# Mutating a minibinder against chorismate lyase

The surface this minibinder covered on bacterial chorismate lyase was a stretch of β-strands and adjoining loops, where hydrophobic side chains lay among serines and charged, mostly acidic, residues. All structures and outcomes described here were computed, and none was tested in the laboratory.

Target sequence: MKLKQKSSWITYKEMMNKVKNDSVKSWLTENGPITKRISANEDFELSLIRDEIDKVDEMDKKYLDNEVGDIKVREVILLGNKIPKVYAKSLIPVNTIENGFSKLGSLGTKPLGDILFEKNIFNKIEVIYSTFSDEISIFWGRKTKYLVKSLPFSVMEIFLIEE

Starting binder sequence: MRRRPHPQLFSMSVLQRDRDGRPLYRYRALAYDNRGDNTFTAYIVRTDPDGNTLPREITVTVASDDEDEAYAEARAAVRAAIKEMQ

Backbone model:
Amino acid sequence: MKLKQKSSWITYKEMMNKVKNDSVKSWLTENGPITKRISANEDFELSLIRDEIDKVDEMDKKYLDNEVGDIKVREVILLGNKIPKVYAKSLIPVNTIENGFSKLGSLGTKPLGDILFEKNIFNKIEVIYSTFSDEISIFWGRKTKYLVKSLPFSVMEIFLIEE
Amino acid sequence: MRRRPHPQLFSMSVLQRDRDGRPLYRYRALAYDNRGDNTFTAYIVRTDPDGNTLPREITVTVASDDEDEAYAEARAAVRAAIKEMQ
């Protein structure tokens, strides 16, 4: 069963009131690199699902300041000790790559999170939260909007830890 | 050779019960379509009641070029792999 978003996007305050599991809450509120959190006590691995220009729905384009150009879609799984911990989907406009920060377009198997903390050039604008389900399990996730040189991109993370 | 427009990502959960109907193992799989070589990668995790985990990674080859049929084949193969762990 494909993971489907079950709830609308909600604020930090709403998320804090709804999340029951302290471990899940800890992941949702993590402010540092996810890679460093995993690698602190586990063998970190990144599995690259895709990293290519693709179609993006109108709501996602609107979230990216009504982007009209090509958008790179990047999907990865972050693992600790061979166990999937995070599914991440990043939407990175080509304009943001070309005119904001070109390394966003050449990550390969490097975690995007590591780049976000490498330089003090990224501005986190918003973090919103939702739930996702595969019919049996419910997972929490977040979507973060960033700016670099005032140009947007987004990172969505689903934490593969059951509520 | 890329014949499916987007990689399919899916998850699966299976509960194995003992003879008395009590929960014994929980299996969770996360899988995605590699597309280029007509395979799926699947990560399976078995969890016991104490929270101990046993991870397993498999690669599943699918025969169909059709997106929905390839998904059904991959899901069936992942479920079969979980059954083998039981």

The 86-residue binder met this surface mainly with four strands. Its Leu30, Tyr32 and Tyr43 gathered around target Ile77, while its Ser11, Ser13 and Arg28 faced the region from target Asp134 to Phe139. Each mutant was made from, and compared with, the parent sequence, meaning the best design up to that point.

## Mutant 1

Phenylalanine in place of Tyr43, glutamate in place of Tyr71 and methionine in place of Gln86 made predicted binding stronger. On the binder's third strand, Phe43 gave up the hydrogen bond to target Ser47 but kept a ring against target Ile77, Leu79 and Pro84, a patch suited to a nonpolar side chain.

In the helix, Glu71 lost the tyrosine's hydrogen bond to the backbone of target Met1, and the terminal Met86 made no lasting contact. Binder Arg28 gained a salt bridge to target Asp134, while binder Glu57 came near the like charge of target Glu45. No single mutation could be credited, and all three entered the parent sequence.

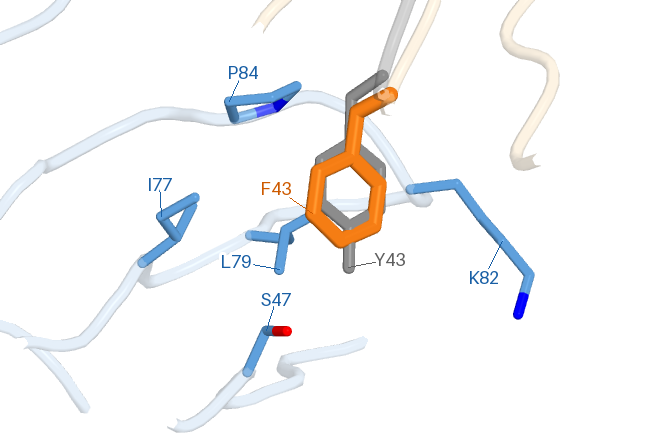
Phenylalanine (orange) in place of Tyr43 (gray), with target residues including Ser47, Ile77, Leu79 and Pro84 in blue. Throughout, dashed lines are the polar contacts of just the one model drawn; only those that persist from model to model count as bonds in the text.

## Mutant 2

With glutamate in place of Pro7, tyrosine in place of Ser13 and leucine in place of Phe43, the binder was predicted to bind more weakly. Loop position 7 no longer rested on target Arg50, and binder Arg2 lost its salt bridge to target Glu52. Tyr13 still met target Ile136, while Leu43 kept the hydrophobic contacts but left target Ser47. Lost packing may have contributed, and the parent sequence was retained.

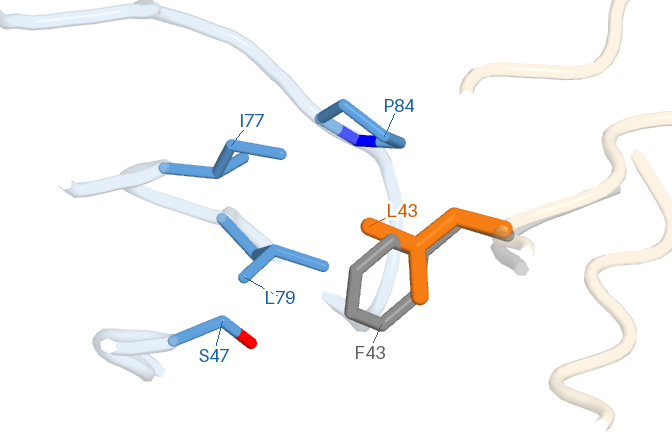
Leucine in place of Phe43, with target Ser47, Ile77, Leu79 and Pro84.

## Mutant 3

Isoleucine in place of Leu30, lysine in place of Phe43 and lysine in place of Arg75 left predicted binding far weaker. Positions 30 and 43 both lost target Ile77, helix position 75 lost a faint contact with target Met1, and the binder shifted on the surface. A charge placed against hydrophobic side chains was a plausible cost, though the branching of Ile30 could also have mattered. These mutations were dropped.

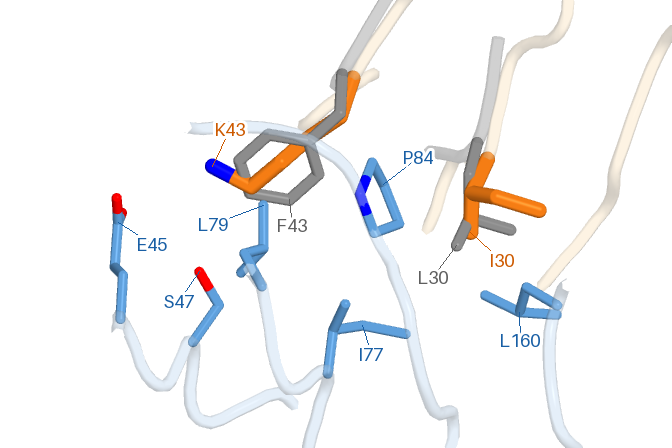
Lysine in place of Phe43 and isoleucine in place of Leu30, with target Ile77, Leu79, Pro84 and Leu160.

## Mutant 4

Proline in place of His6 weakened predicted binding and was not kept. The loop histidine had made no steady contact, and proline only grazed target Arg50 and Asp54. Binder Pro7 and Gln8 gained packing while Arg2 lost its salt bridge to target Glu52, a mixed exchange that did not clearly explain the result.

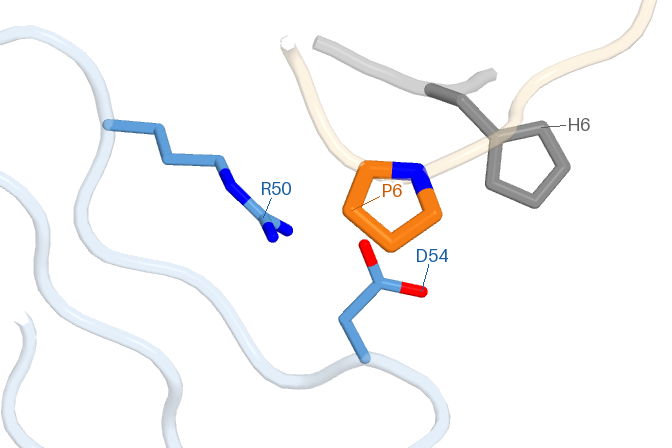
Proline in place of His6, with target Arg50 and Asp54.

## Mutant 5

A mutant carrying asparagine in place of Arg2, leucine in place of Ser13 and serine in place of Tyr32 was predicted to bind far more weakly. On the second strand, Tyr32 had hydrogen-bonded to target Ser47 and lain against target Ile49 and Ile77. Serine, probably too short to span them, kept only Ile49. Asn2 lost the salt bridge to target Glu52, while Leu13 stayed on target Ile136. The parent sequence stood.

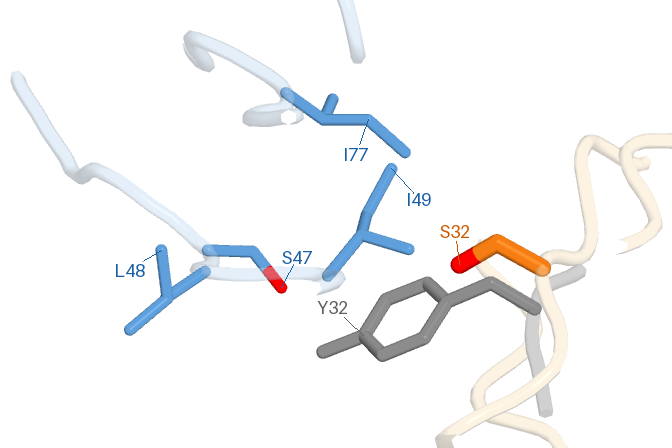
Serine in place of Tyr32, with target Ser47, Ile49 and Ile77.

## Mutant 6

Histidine in place of Tyr32 gave a binder predicted to bind more tightly. The smaller ring preserved the hydrogen bond to target Ser47 and the contact with target Ile49, but let go of target Ile77. Binder Leu9 picked up target Leu3, and the salt bridge between binder Arg2 and target Glu52 disappeared, suggesting it was dispensable. A compact polar ring may have fitted better beside the serine. His32 joined the parent sequence.

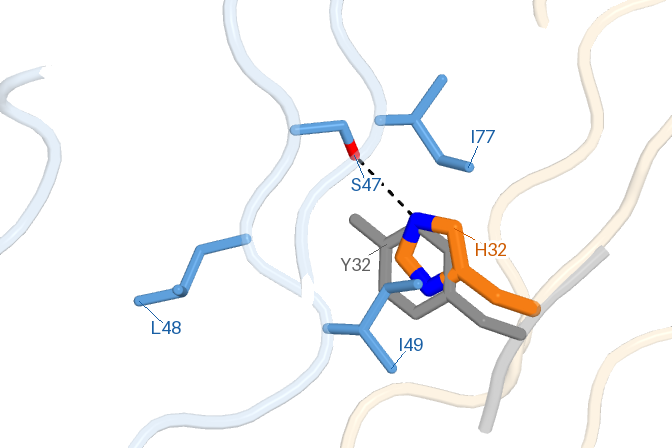
Histidine in place of Tyr32, with target Ser47, Ile49 and Ile77.

## Mutant 7

Glutamate in place of Met12 left predicted binding about the same. Either side chain at this first-strand position only brushed target Ile136, so the new charge apparently found no partner. Met12 stayed.

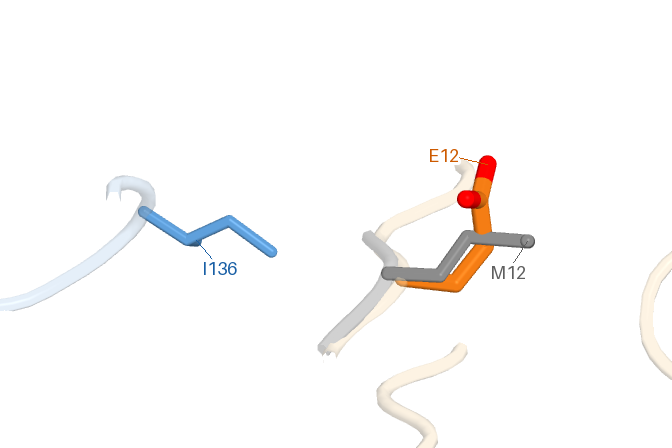
Glutamate in place of Met12, with target Ile136.

## Mutant 8

Proline in place of His6, now in the parent sequence containing His32, made little difference to predicted binding and was not adopted. Neither residue held on to the target. The same mutation had earlier cost binder Arg2 its salt bridge, and perhaps mattered less now because that bridge was already absent.

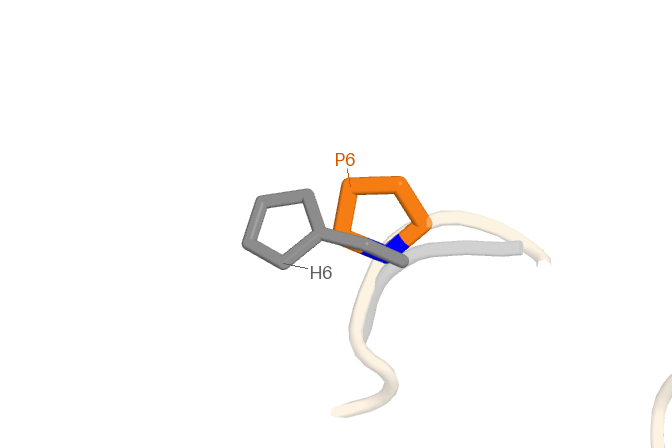
Proline in place of His6, with no target residue near enough to draw.

## Mutant 9

With arginine in place of Pro23, tyrosine in place of Val45 and arginine in place of Pro55, predicted binding was much weaker. Loop position 23 remained off the interface. Tyr45 added target Pro84 to its contact with Ile83, and on the fourth strand Arg55 traded packing against target Lys82 for a hydrogen bond to the backbone of target Asn81. The contacts did not explain so large a loss, though removing the prolines may have loosened the binder. All three mutations were discarded.

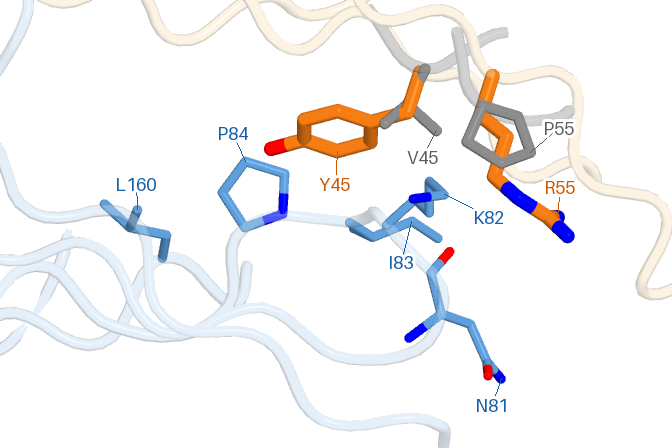
Tyrosine in place of Val45 and arginine in place of Pro55, with target Asn81, Lys82, Ile83 and Pro84.

## Mutant 10

Tryptophan in place of Met12 sharply weakened predicted binding and was rejected. Like methionine, it scarcely reached target Ile136, and binder Arg2, Gln8 and Ser11 even gained polar contacts. The interface offered no clear cause; the bulky ring may have fitted poorly within the binder itself.

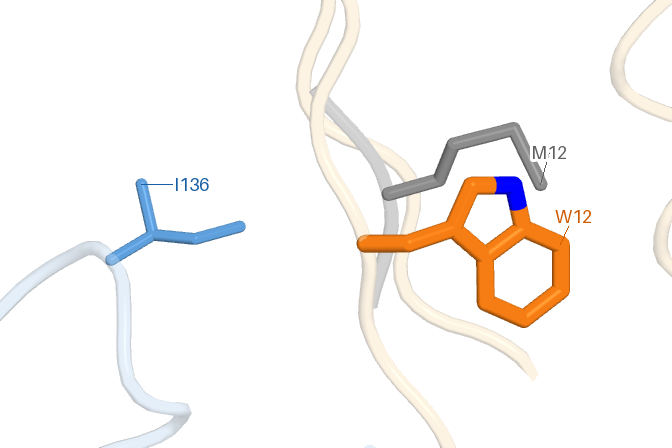
Tryptophan in place of Met12, with target Ile136.

## Mutant 11

The mutant with phenylalanine in place of Ser11 was predicted to bind more weakly. The first-strand serine had hydrogen-bonded to target Asp134. The ring touched target Leu3, Asp134, Phe139 and Leu160, while binder Leu9 lost target Leu3. Wider packing probably did not repay setting a nonpolar group against the carboxylate, and Ser11 remained.

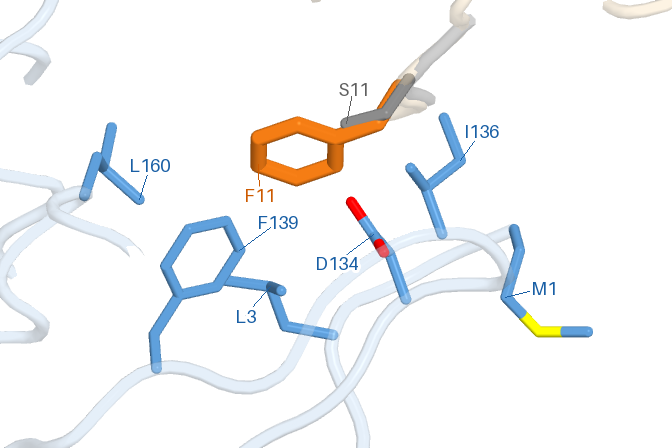
Phenylalanine in place of Ser11, with target Leu3, Asp134, Phe139 and Leu160.

## Mutant 12

Arginine in place of Ser11 left predicted binding essentially unchanged. Arg11 formed salt bridges with target Asp134 and Glu162 and a hydrogen bond to target Ser137. However, binder Arg28 lost its bridge to Asp134, and binder Arg26 its bridge to Glu162. The new arginine seemed merely to take over its neighbors' partners, and it was not carried forward.

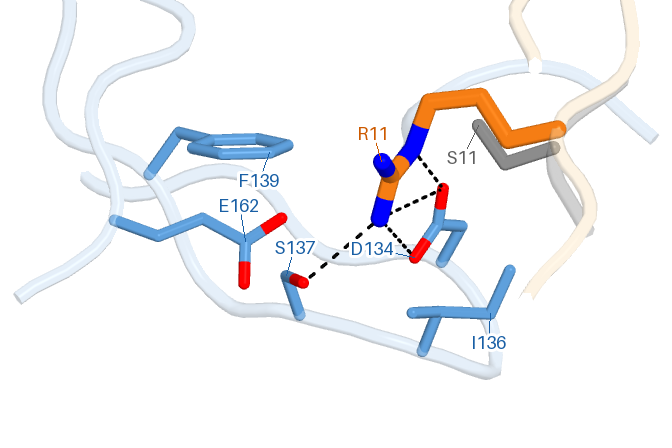
Arginine in place of Ser11, with target Asp134, Ser137 and Glu162.

## Mutant 13

With arginine in place of Ser13, predicted binding was weaker. This first-strand position stayed against target Ile136 and gained bonds to target Ser137 and Glu162. In exchange, binder Arg26 lost Glu162, and binder Arg28 lost its bonds to target Asp134 and Ser137. Crowding among the arginines likely cost more than it supplied, so the parent sequence kept Ser13.

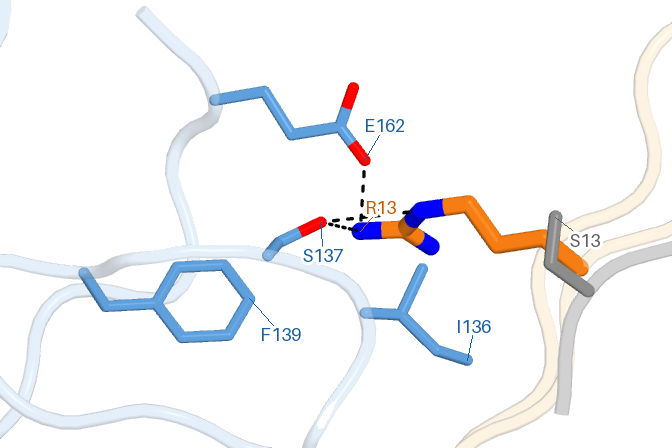
Arginine in place of Ser13, with target Ile136, Ser137 and Glu162.

## Mutant 14

Proline in place of Phe10, leucine in place of Arg28 and asparagine in place of Val45 produced a binder predicted to bind far more weakly. From the second strand, Arg28 had bridged to target Asp134 and Glu162 and hydrogen-bonded to target Ser137. Leu28 only lay against target Phe139, and the binder moved. Pro10 still grazed target Met1, and Asn45 still met target Ile83. The lost polar network was a likely cause, but a proline within a strand or an amide against isoleucine could also have hurt. None was kept.

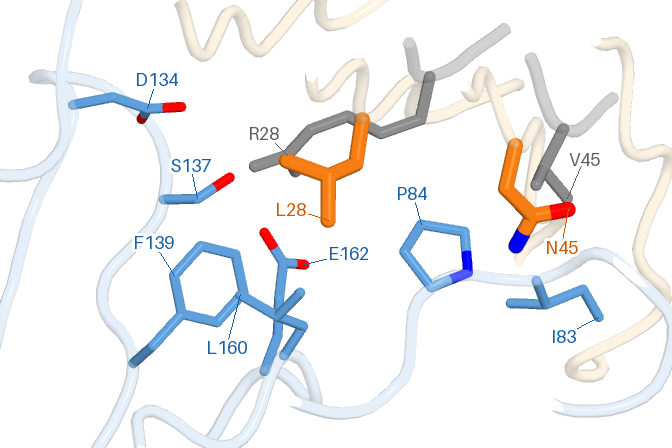
Leucine in place of Arg28 and asparagine in place of Val45, with target Ile83, Asp134, Ser137, Phe139 and Glu162.

## Mutant 15

Combining arginine in place of Pro7, arginine in place of Asp33 and tyrosine in place of Phe43 made predicted binding much weaker. Arg7 added a hydrogen bond to the backbone of target Ile49, position 33 stayed at the fringe of that residue, and Tyr43 recovered its bond to target Ser47. Elsewhere, binder Leu9 lost target Leu3, and binder Arg28 its bridge to target Asp134. These changes did not readily account for the size of the drop. The parent sequence was unchanged.

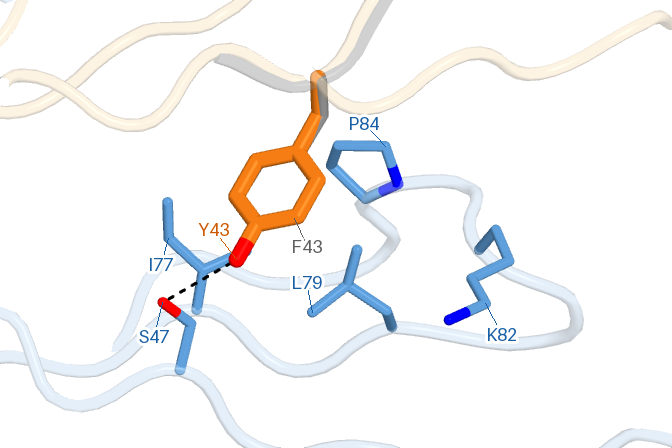
Tyrosine in place of Phe43, with target Ser47, Leu79 and Pro84.

## Mutant 16

Proline in place of Glu67 strengthened predicted binding. Neither residue at this helix position made lasting contact with the target, although binder His6 gained a hydrogen bond to target Asp54. The effect was presumably indirect, perhaps through a stiffer backbone or less negative charge. Pro67 became part of the parent sequence.

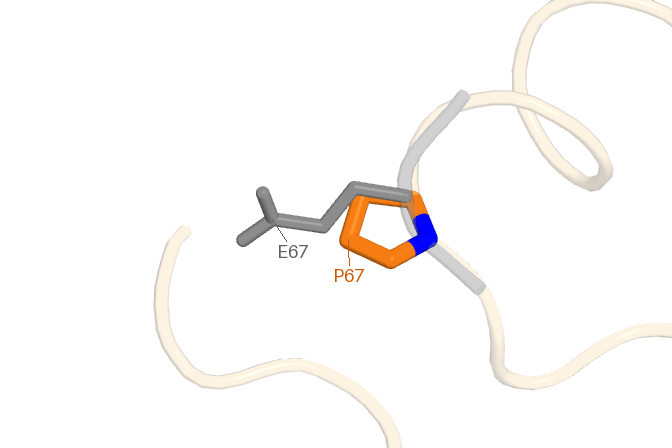
Proline in place of Glu67, with no target residue near enough to draw.

## Mutant 17

With proline in place of Ser13, the binder was predicted to bind more weakly. Proline maintained the contact with target Ile136, but binder Arg28 lost its own. Lacking a backbone amide hydrogen, proline may have disturbed the strand. Serine was retained.

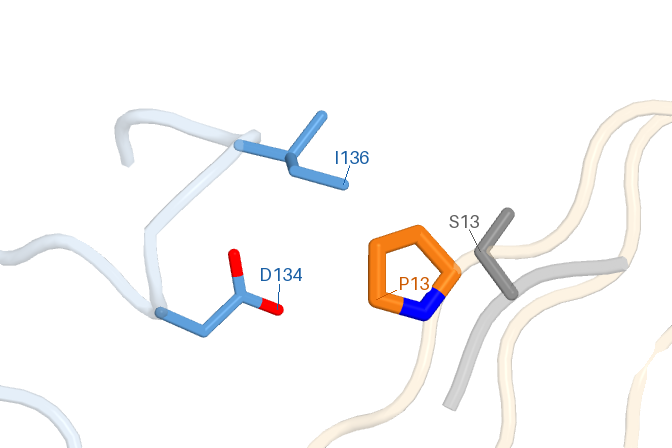
Proline in place of Ser13, with target Asp134 and Ile136.

## Mutant 18

Phenylalanine in place of His6 gave weaker predicted binding and was set aside. In this parent sequence His6 hydrogen-bonded to target Asp54, whereas the nonpolar ring found no stable partner, and binder Pro7 slipped off target Ile49. Losing these loop contacts probably contributed.

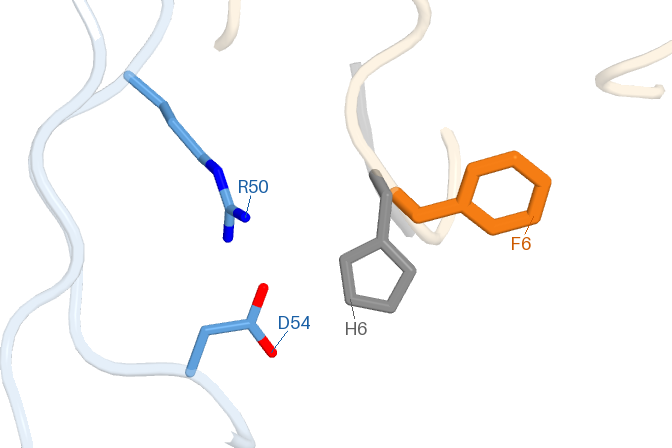
Phenylalanine in place of His6, with target Arg50 and Asp54.

## The final design and what the target wanted

Mutant 16 was the best overall and was predicted to bind far more tightly than the starting design, with a confidently modelled interface. It carried His32, Phe43, Pro67, Glu71 and Met86.

Final binder sequence: MRRRPHPQLFSMSVLQRDRDGRPLYRYRALAHDNRGDNTFTAFIVRTDPDGNTLPREITVTVASDDPDEAEAEARAAVRAAIKEMM

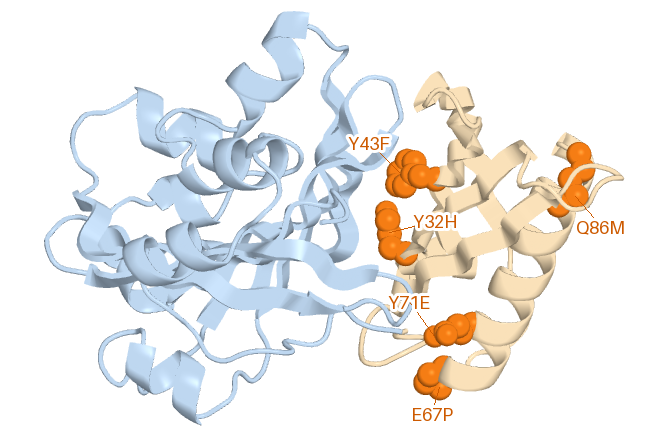
The final complex, with the target in pale blue, the binder in pale orange and side chains that differ from the start as orange spheres.

The predictions favored nonpolar side chains over target Ile77, Leu79, Ile83 and Pro84, supplied by binder Leu30, Phe43 and Val45, with Thr53 and Pro55 alongside. At binder position 32 they preferred histidine, a compact ring that bonded to target Ser47 while resting on Ile49. Against target Asp134 and Glu162, they favored binder Arg28 with small polar serines at positions 11 and 13. In the binder's loops, His6, Pro7 and Arg35 engaged target Asp54, Arg50 and Glu52 respectively, and Pro67 helped from outside the interface.

The predictions disfavored phenylalanine at binder positions 6 and 11, tryptophan at 12, and arginine or proline at 13. Mutants with a charge at 43, a serine at 32 or no arginine at 28 also fared badly, although each carried other mutations. Added contacts brought no predicted gain around the acidic patch when they displaced existing ones.